Side-chain replacements in a minibinder against a Thalassospira cytochrome c domain-containing protein

The target is a cytochrome c domain-containing protein from Thalassospira.

Target sequence: MSQHRSRMDIMKHCFALLGLCVLTSLATGSTALAQGQVDADPVAGISLPQTDVVRGKALFAARGCVVCHSVNNVGGNSGPSLDASNLDQSRNPFDFFARMWRGADQMLHLQSADLGYQIDFDGQDLADIYAFVQNAEAQEGFTEDDLTDRIREIIDNGPSVGRN

Starting binder sequence: MARRRKPSPAAIEEEGKSLSRQLERYMDMLIAAATGEEEYSPEELAMIMQRYLNVIAALRRFIWREQERARRR

Predicted structure:
């Protein structure tokens, strides 16, 4: 936004003065991100804010993501497995959450059926969960011991037993 | 669950439109950064991404509330 206006102002002054080749060089040279990155994938350079993989692992289990999304064969299969080794090489956080948003209606319906409640989270929760989901090394240690008693009970017995 | 004043249909529609506009704005900013159309500092880009995630979370809560309202009617 500000870069666009700066360019317009500089070009106006260059026409008025004629002798400012240095400004023309600066205007010409100002723009490129690394050329291959821009052409290859428009969102490949986007990164997450600070994340906490350990917190993400705990949230994945305790909030109930694992009831529908398995990791290391732990969890259910109402949604796709989220093993990092199975993720698309080009997957990035923007695309991951855009796909999650596109599937929100289905996920909300399946949460009612498989969990008996809706999972709540904020943006930092999502960032931490994604950090776990994309990290094969962190997932290596994910086992049934990471499940809370509540989540283990839902996986074993279904959601309706404790809902009032 | 505390009883509260039910929002009007117009207020519900405006809330959904406002959240959708916010989502589109942050998506456009992230795409513009990735294509080089805009240049943000790393700190600014991280903040934009955080706001994008917060809007996604808010939209899910909005849909959830609307499904609950429909179920009670």
């Amino acid at each position: 936004m500000s870069q666009h206006r700066s360019r317009m102002d500089i070009m106006k002054h260059c026409f008025a003065l004629l002798g400012l080749c240095v400004l023309t060089s600066l205007a010409t040279g100002s723009t490129a991100l690394a050329q291959g990155q821009v052409d290859a994938d428009p969102v490949a350079g986007i990164s997450l804010p600070q994340t906490d993989v350990v917190r993400g692992k705990a949230l994945f289990a305790a909030r109930g993501c694992v009831v529908c999304h398995s990791v290391n064969n732990v969890g259910g299969n109402s949604g796709p497995s989220l093993d990092a080794s199975n993720l698309d090489q080009s997957r990035n956080p923007f695309d991951f959450f855009a796909r999650m948003w596109r599937g929100a209606d289905q996920m909300l319906h399946l949460q009612s059926a498989d969990l008996g409640y809706q999972i709540d989270f904020d943006g930092q929760d999502l960032a931490d969960i994604y950090a776990f989901v994309q990290n094969a090394e962190a997932q290596e240690g994910f086992t049934e011991d990471d499940l809370t008693d509540r989540i283990r009970e839902i996986i074993d017995n279904g959601p309706s037993v404790g809902r009032n | 669950m505390a009883r509260r004043r039910k929002p009007s249909p117009a207020a519900i529609e405006e809330e959904g439109k406002s959240l959708s506009r916010q989502l589109e704005r942050y998506m456009d900013m992230l795409i513009a950064a990735a294509t080089g159309e805009e240049e943000y500092s790393p700190e600014e880009l991280a903040m934009i991404m955080q706001r994008y995630l917060n809007v996604i979370a808010a939209l899910r809560r909005f849909i959830w509330r609307e499904q609950e309202r429909a179920r009670r009617r």

All structures and binding outcomes here come from computation, and none has been measured.

Mutant 1. What Q67F does to predicted binding is weaken it. In the starting binder, our first reference, Gln67 on helix 2 rests against the target's Leu108. With phenylalanine there, the complex cannot be modelled reliably. A ring might seem a natural partner for leucine, but this spot may prefer a flexible, polar side chain.

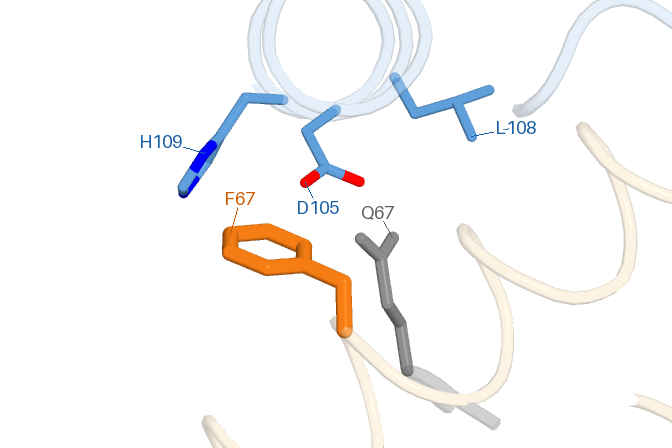
Q67F near the target's Asp105, Leu108 and His109, with the old side chain gray, the new one orange and target residues blue. Only one of the repeated predictions is pictured each time, with dashes for its possible hydrogen bonds; the text goes by what most predictions agree on, which may be fewer bonds.

Mutant 2. The short version for L59I: binding is predicted to be worse. The binder's Leu59, on helix 2, lies against the target's Trp101, and the isoleucine version finds no convincing placement. The two residues are the same size, so the trouble may be isoleucine's branch next to the backbone, which restricts its fit in a helix.

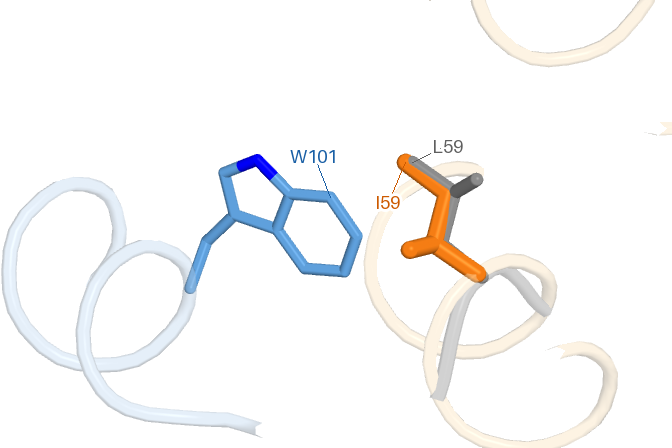
L59I overlaid on the reference complex, beside the target's Trp101.

Mutant 3. If you make N54D+Q67Y in this binder, predicted binding goes down. Asn54 on helix 2 hydrogen-bonds to the backbone of the target's Gly123, while Gln67 meets the target's Leu108. The mutant has no dependable binding mode. Aspartate cannot donate a hydrogen bond as asparagine can, and tyrosine again puts a ring at position 67; either could be responsible.

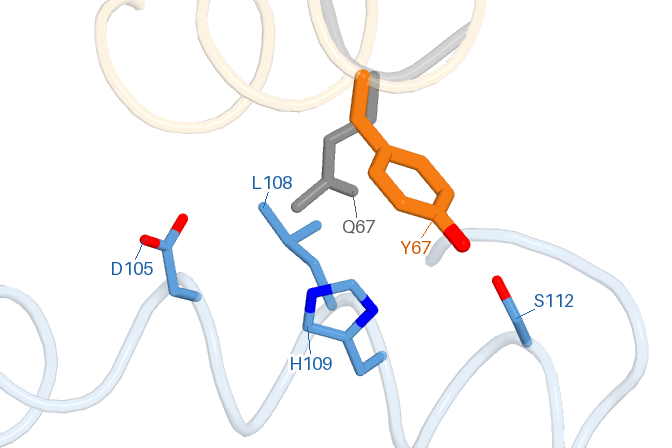
Q67Y overlaid on the reference complex, near the target's Asp105, Leu108, His109 and Ser112.

Mutant 4. Y52M+L53N weakens predicted binding. On helix 2, Tyr52 leans on the target's Phe94 and hydrogen-bonds to the backbone of Phe94 and Ala98. Its neighbor Leu53 fits against the target's Phe97, Gly123 and Ala127. The mutant's placement is uncertain, plausibly because methionine lacks the hydroxyl and asparagine brings polarity to a greasy patch, though the two effects cannot be separated.

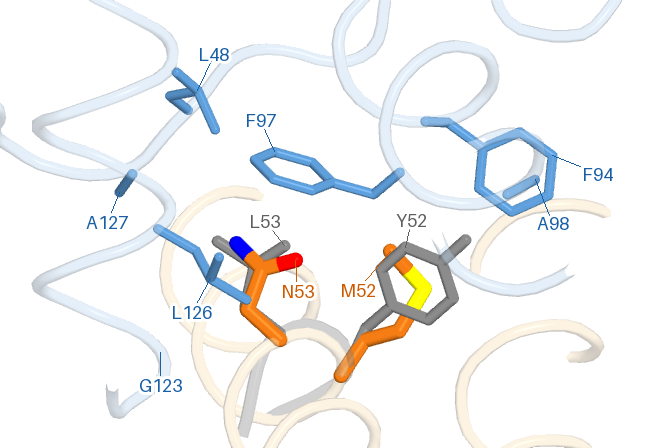
Y52M+L53N overlaid on the reference complex, among target residues including Phe94, Phe97, Ala98 and Ala127.

Mutant 5. The short version for A57I+L59I: weaker binding is expected. The binder's small Ala57, on helix 2, sits against the target's loop residues Phe121 and Asp122, and Leu59 against Trp101. No trustworthy complex emerges. Isoleucine could crowd the loop, but L59I already lowers the prediction alone, so this says little about position 57.

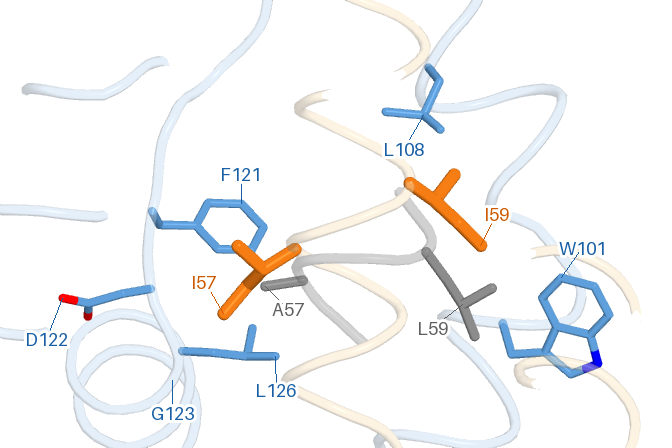
A57I+L59I with target residues including Trp101, Phe121 and Asp122.

Mutant 6. Make L45A+R61K, and predicted binding goes up. Both sit on helix 2. Leu45 has no consistent partner, and Ala45 only grazes the target's Gly45 and Ser47. Lys61 keeps Arg61's salt bridge to the target's Asp120, but gives up the packing there and a hydrogen bond to the Phe121 backbone. The binder also shifts, taking its Ala34 away from the target's Pro42 and Val43. These contacts do not explain the gain, and neither replacement can claim it alone. This mutant becomes the reference.

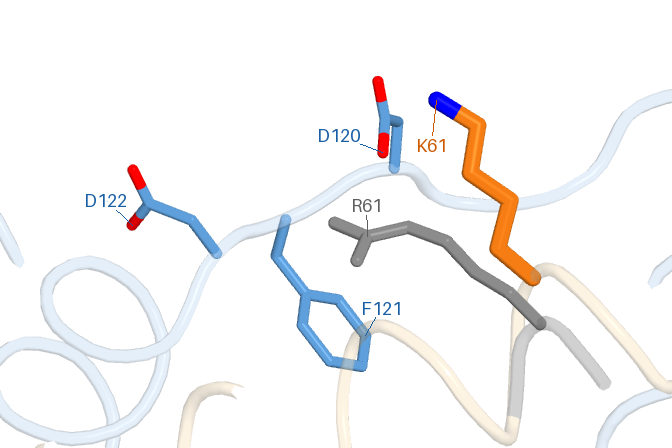
R61K beside the target's Asp120, Phe121 and Asp122.

Mutant 7. What A34G+I63H does to modelled binding is weaken it greatly. Ala34 on helix 1 touches the target's Ile46, and Ile63 on helix 2 nestles against the target's Trp101 and Leu108. The mutant cannot be placed with confidence. Glycine removes a methyl group and tends to loosen helices, while histidine is more polar than isoleucine, so both hydrophobic contacts may suffer.

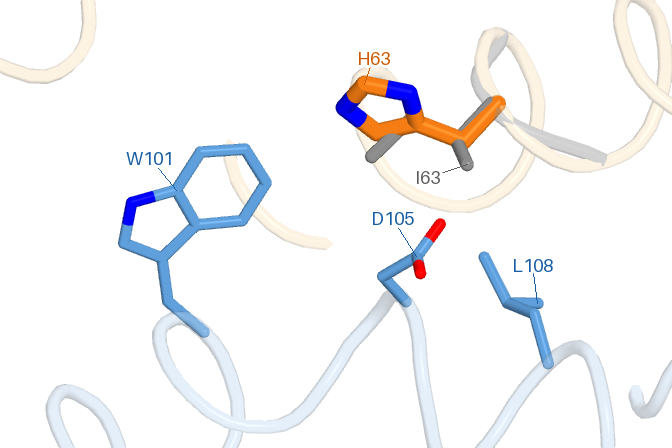
I63H overlaid on the reference complex, near the target's Trp101, Asp105 and Leu108.

Mutant 8. The short version for M49S+Q67T: much worse predicted binding. In the reference, Met49 on helix 2 reaches the target's Leu48, Pro49 and Phe97, and Gln67 hydrogen-bonds to the target's Asp105 while touching Leu108. No reliable arrangement is found for the mutant. Both new side chains are shorter and may fall short of these partners.

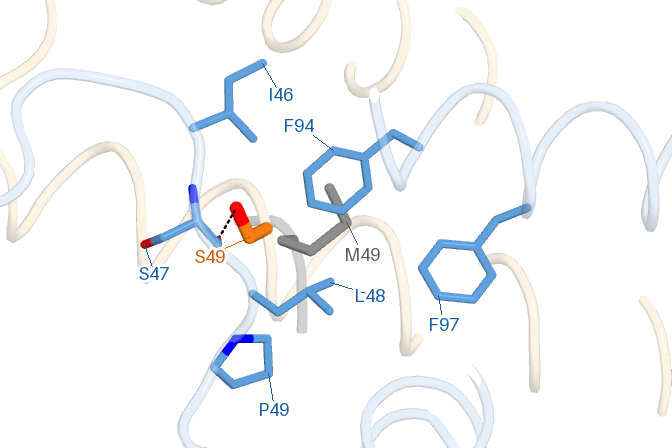
M49S with target residues including Leu48, Pro49, Phe94 and Phe97.

Mutant 9. If you make Q50L, predicted binding rises sharply. Gln50 on helix 2 touches only the target's Pro49, whereas Leu50 lies against Pro49, Gly123 and Gln124. Farther along, the binder's Trp64 picks up the target's Leu108 and Ser112. Leucine probably fills the space between the target's loop and helix without burying a polar amide. Q50L joins L45A+R61K in the reference.

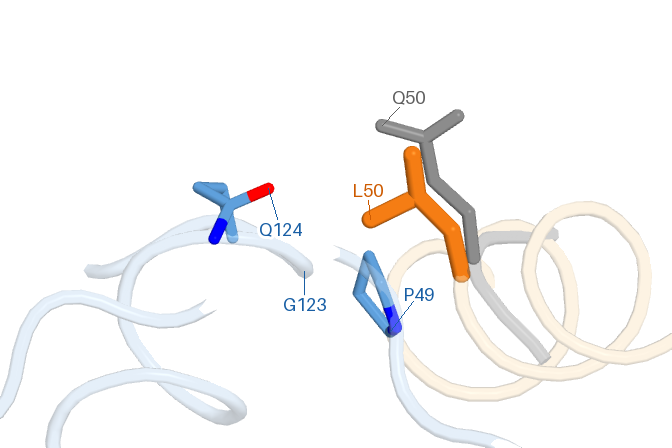
Q50L with the target's Pro49, Gly123 and Gln124, the old binder overlaid on the new complex.

Mutant 10. What P42D+L59S does to computed binding is leave it about as is. The binder's position 42, on helix 2, just brushes the target's Ser47 as either residue. Ser59 still touches the target's Trp101, and the binder's Arg60 trades the target's Leu108 for Ala104. Position 59 thus seems not to need a large hydrophobic group, and isoleucine's earlier cost may reflect its shape. The reference is unchanged.

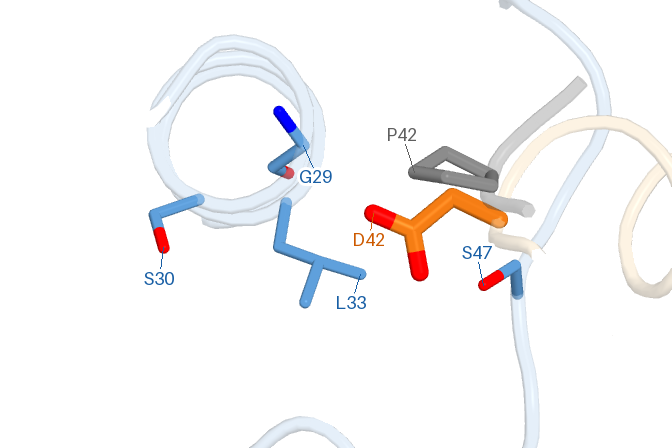
P42D near the target's Gly29, Ser30, Leu33 and Ser47.

Mutant 11. The short version for A46T: far weaker binding in the model. Ala46 on helix 2 skims the target's Ser47, Leu48 and Pro49, and threonine presses on Pro49. The binder's Met49 gains the target's Ser47, but Leu50 loses the target's Gln124 and Leu53 loses Leu126. The extra bulk may act as a wedge, easing these leucines off their partners.

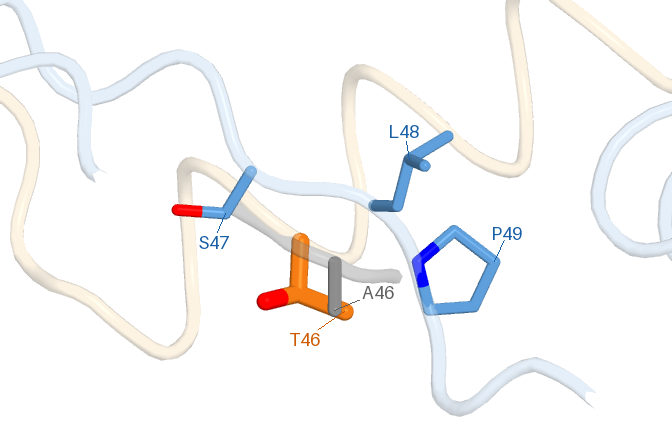
A46T beside the target's Ser47, Leu48 and Pro49.

Mutant 12. With R60L in this binder, predicted binding drops steeply. Arg60 on helix 2 stretches across the target's Met100, Leu108 and Phe121, and the leucine version has no credible placement. Although those partners are hydrophobic, leucine may lack the reach or the flat surface needed to cover them.

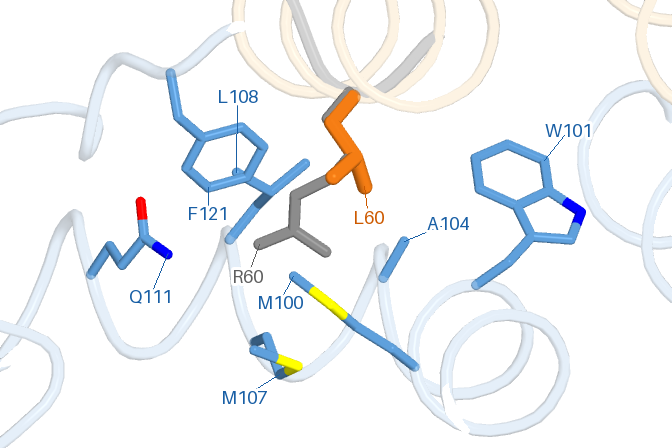
R60L overlaid on the reference complex, among target residues including Met100, Leu108 and Phe121.

Mutant 13. W64L greatly weakens predicted binding. Trp64 on helix 2 covers the target's Leu108, Gln111, Ser112, Tyr117 and Gln118, of which leucine keeps only Leu108 and Gln118. The binder's Arg60 gains hydrogen bonds to the target's Gln111 and Gln118. However, Ile63 loses the target's Leu108, and Gln67 and Arg71 lose their hydrogen bonds to the target's Asp105 and Ser112. The broad indole ring appears to anchor this end of the helix.

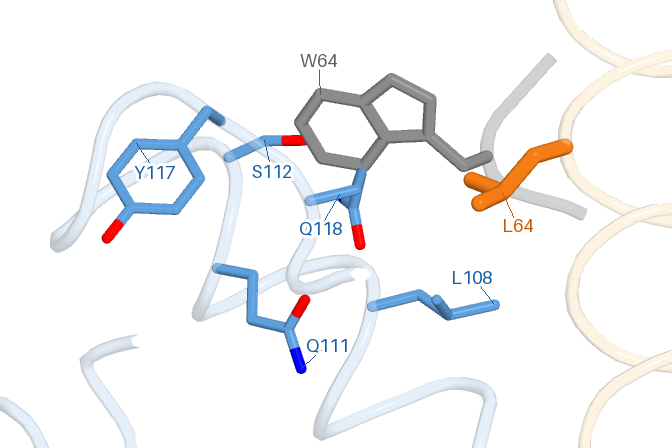
W64L with the target's Leu108, Gln111, Ser112, Tyr117 and Gln118.

Mutant 14. The short version for M49R+E66S: binding is expected to be far worse. The binder's Met49 now lies among the target's Leu48, Pro49, Pro93 and Phe94, while Glu66, also on helix 2, has no lasting target contact. The mutant yields no dependable complex. A charge in that nonpolar pocket is the likelier cause, although E66S is not tested separately.

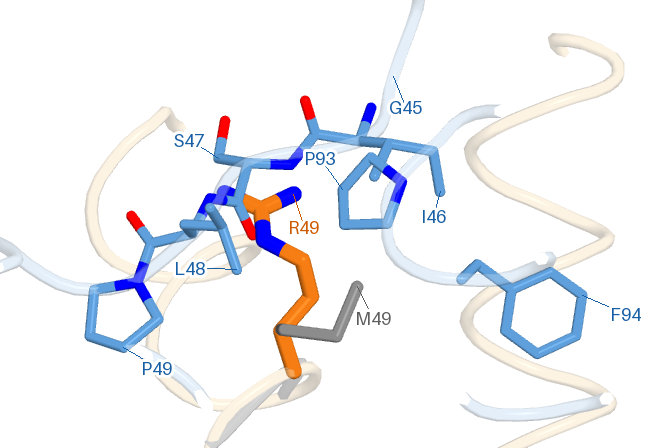
M49R overlaid on the reference complex, among target residues including Leu48, Pro49, Pro93 and Phe94.

Mutant 15. If you make A57L, modelled binding falls a long way. The binder's Ala57 sits close against the target's Phe121 and Asp122, and with leucine the binding mode becomes uncertain. This time the replacement stands alone, and it suggests there is room for little more than a methyl group, consistent with the earlier mutant carrying isoleucine here.

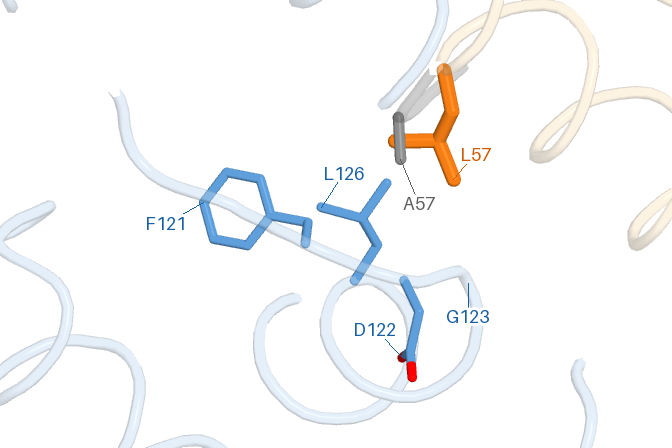
A57L beside the target's Phe121, Asp122, Gly123 and Leu126.

Mutant 16. What R60F does to predicted binding is strengthen it greatly. Phe60 keeps the arginine's contacts with the target's Met100, Leu108 and Phe121, and adds Trp101, Ala104 and Met107. The binder's Tyr52 also regains a hydrogen bond to the backbone of the target's Phe94. Given leucine's result here, hydrophobicity alone seems insufficient: a large, flat ring probably fills the pocket while sparing it a buried charge. R60F is carried into the reference.

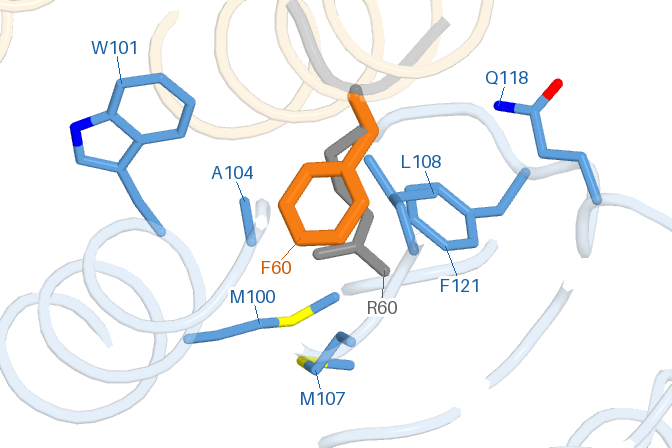
R60F among target residues including Met100, Trp101, Ala104, Met107, Leu108 and Phe121.

Mutant 17. The short version for N54L: much weaker predicted binding. The binder's Asn54 hydrogen-bonds to the backbone of the target's Gly123, which a leucine side chain cannot do, and the mutant has no convincing placement. Together with the earlier mutant carrying aspartate, this suggests that the site wants a neutral amide.

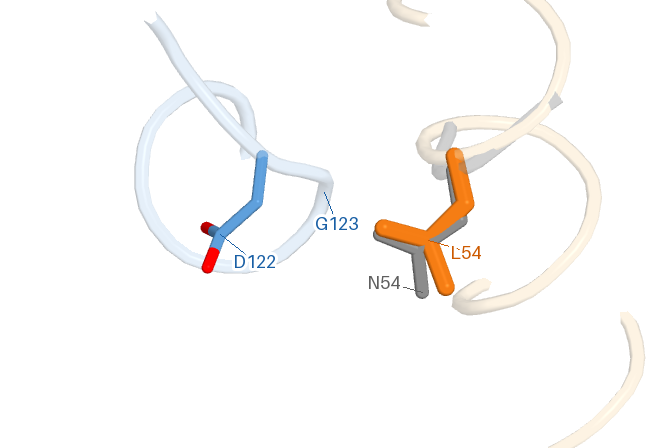
N54L overlaid on the reference complex, beside the target's Asp122 and Gly123.

The best design overall is mutant 16, which carries L45A+Q50L+R60F+R61K. It is predicted to bind far better than the starting binder, and its interface is modelled with confidence.

Final binder sequence: MARRRKPSPAAIEEEGKSLSRQLERYMDMLIAAATGEEEYSPEEAAMIMLRYLNVIAALFKFIWREQERARRR

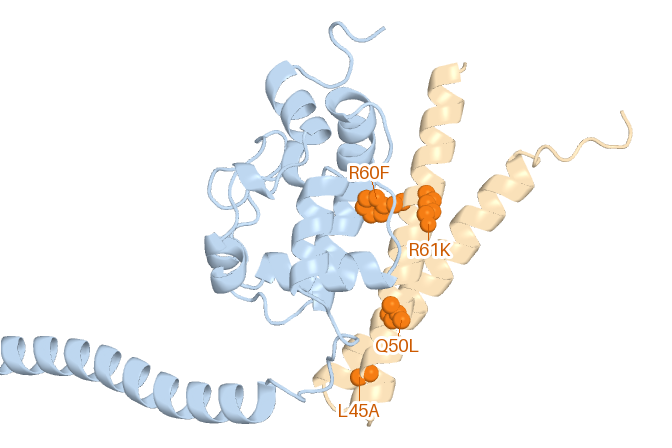
The whole final complex, with the target pale blue, the binder pale orange and the side chains that differ from the start as orange spheres.

The predictions favor a binder whose helix 2 lays well-fitted hydrophobic side chains along the target, with helix 1 adding contacts to the target's Ile46, Phe94 and Trp101. The clearest preferences are for leucine at binder position 50, between the target's Pro49 and Gln124; phenylalanine at 60, in the pocket lined by Met100, Trp101, Leu108 and Phe121; and tryptophan at 64, spanning Leu108 to Gln118. The binder's Met49, Tyr52, Leu53 and Ile63 also look worth keeping, though they are changed only alongside other residues.

Among polar contacts, the models favor the binder's Asn54 facing the target's Gly123 backbone and Gln67 facing Asp105, and they retain a positive charge at 61 opposite Asp120. Alanine suits positions 46 and 57, where the target appears to come close. The predictions argue against added bulk at those two sites, leucine at 54, 60 or 64, isoleucine at 59 and a ring at 67, and, less firmly, against polar or charged side chains at 49.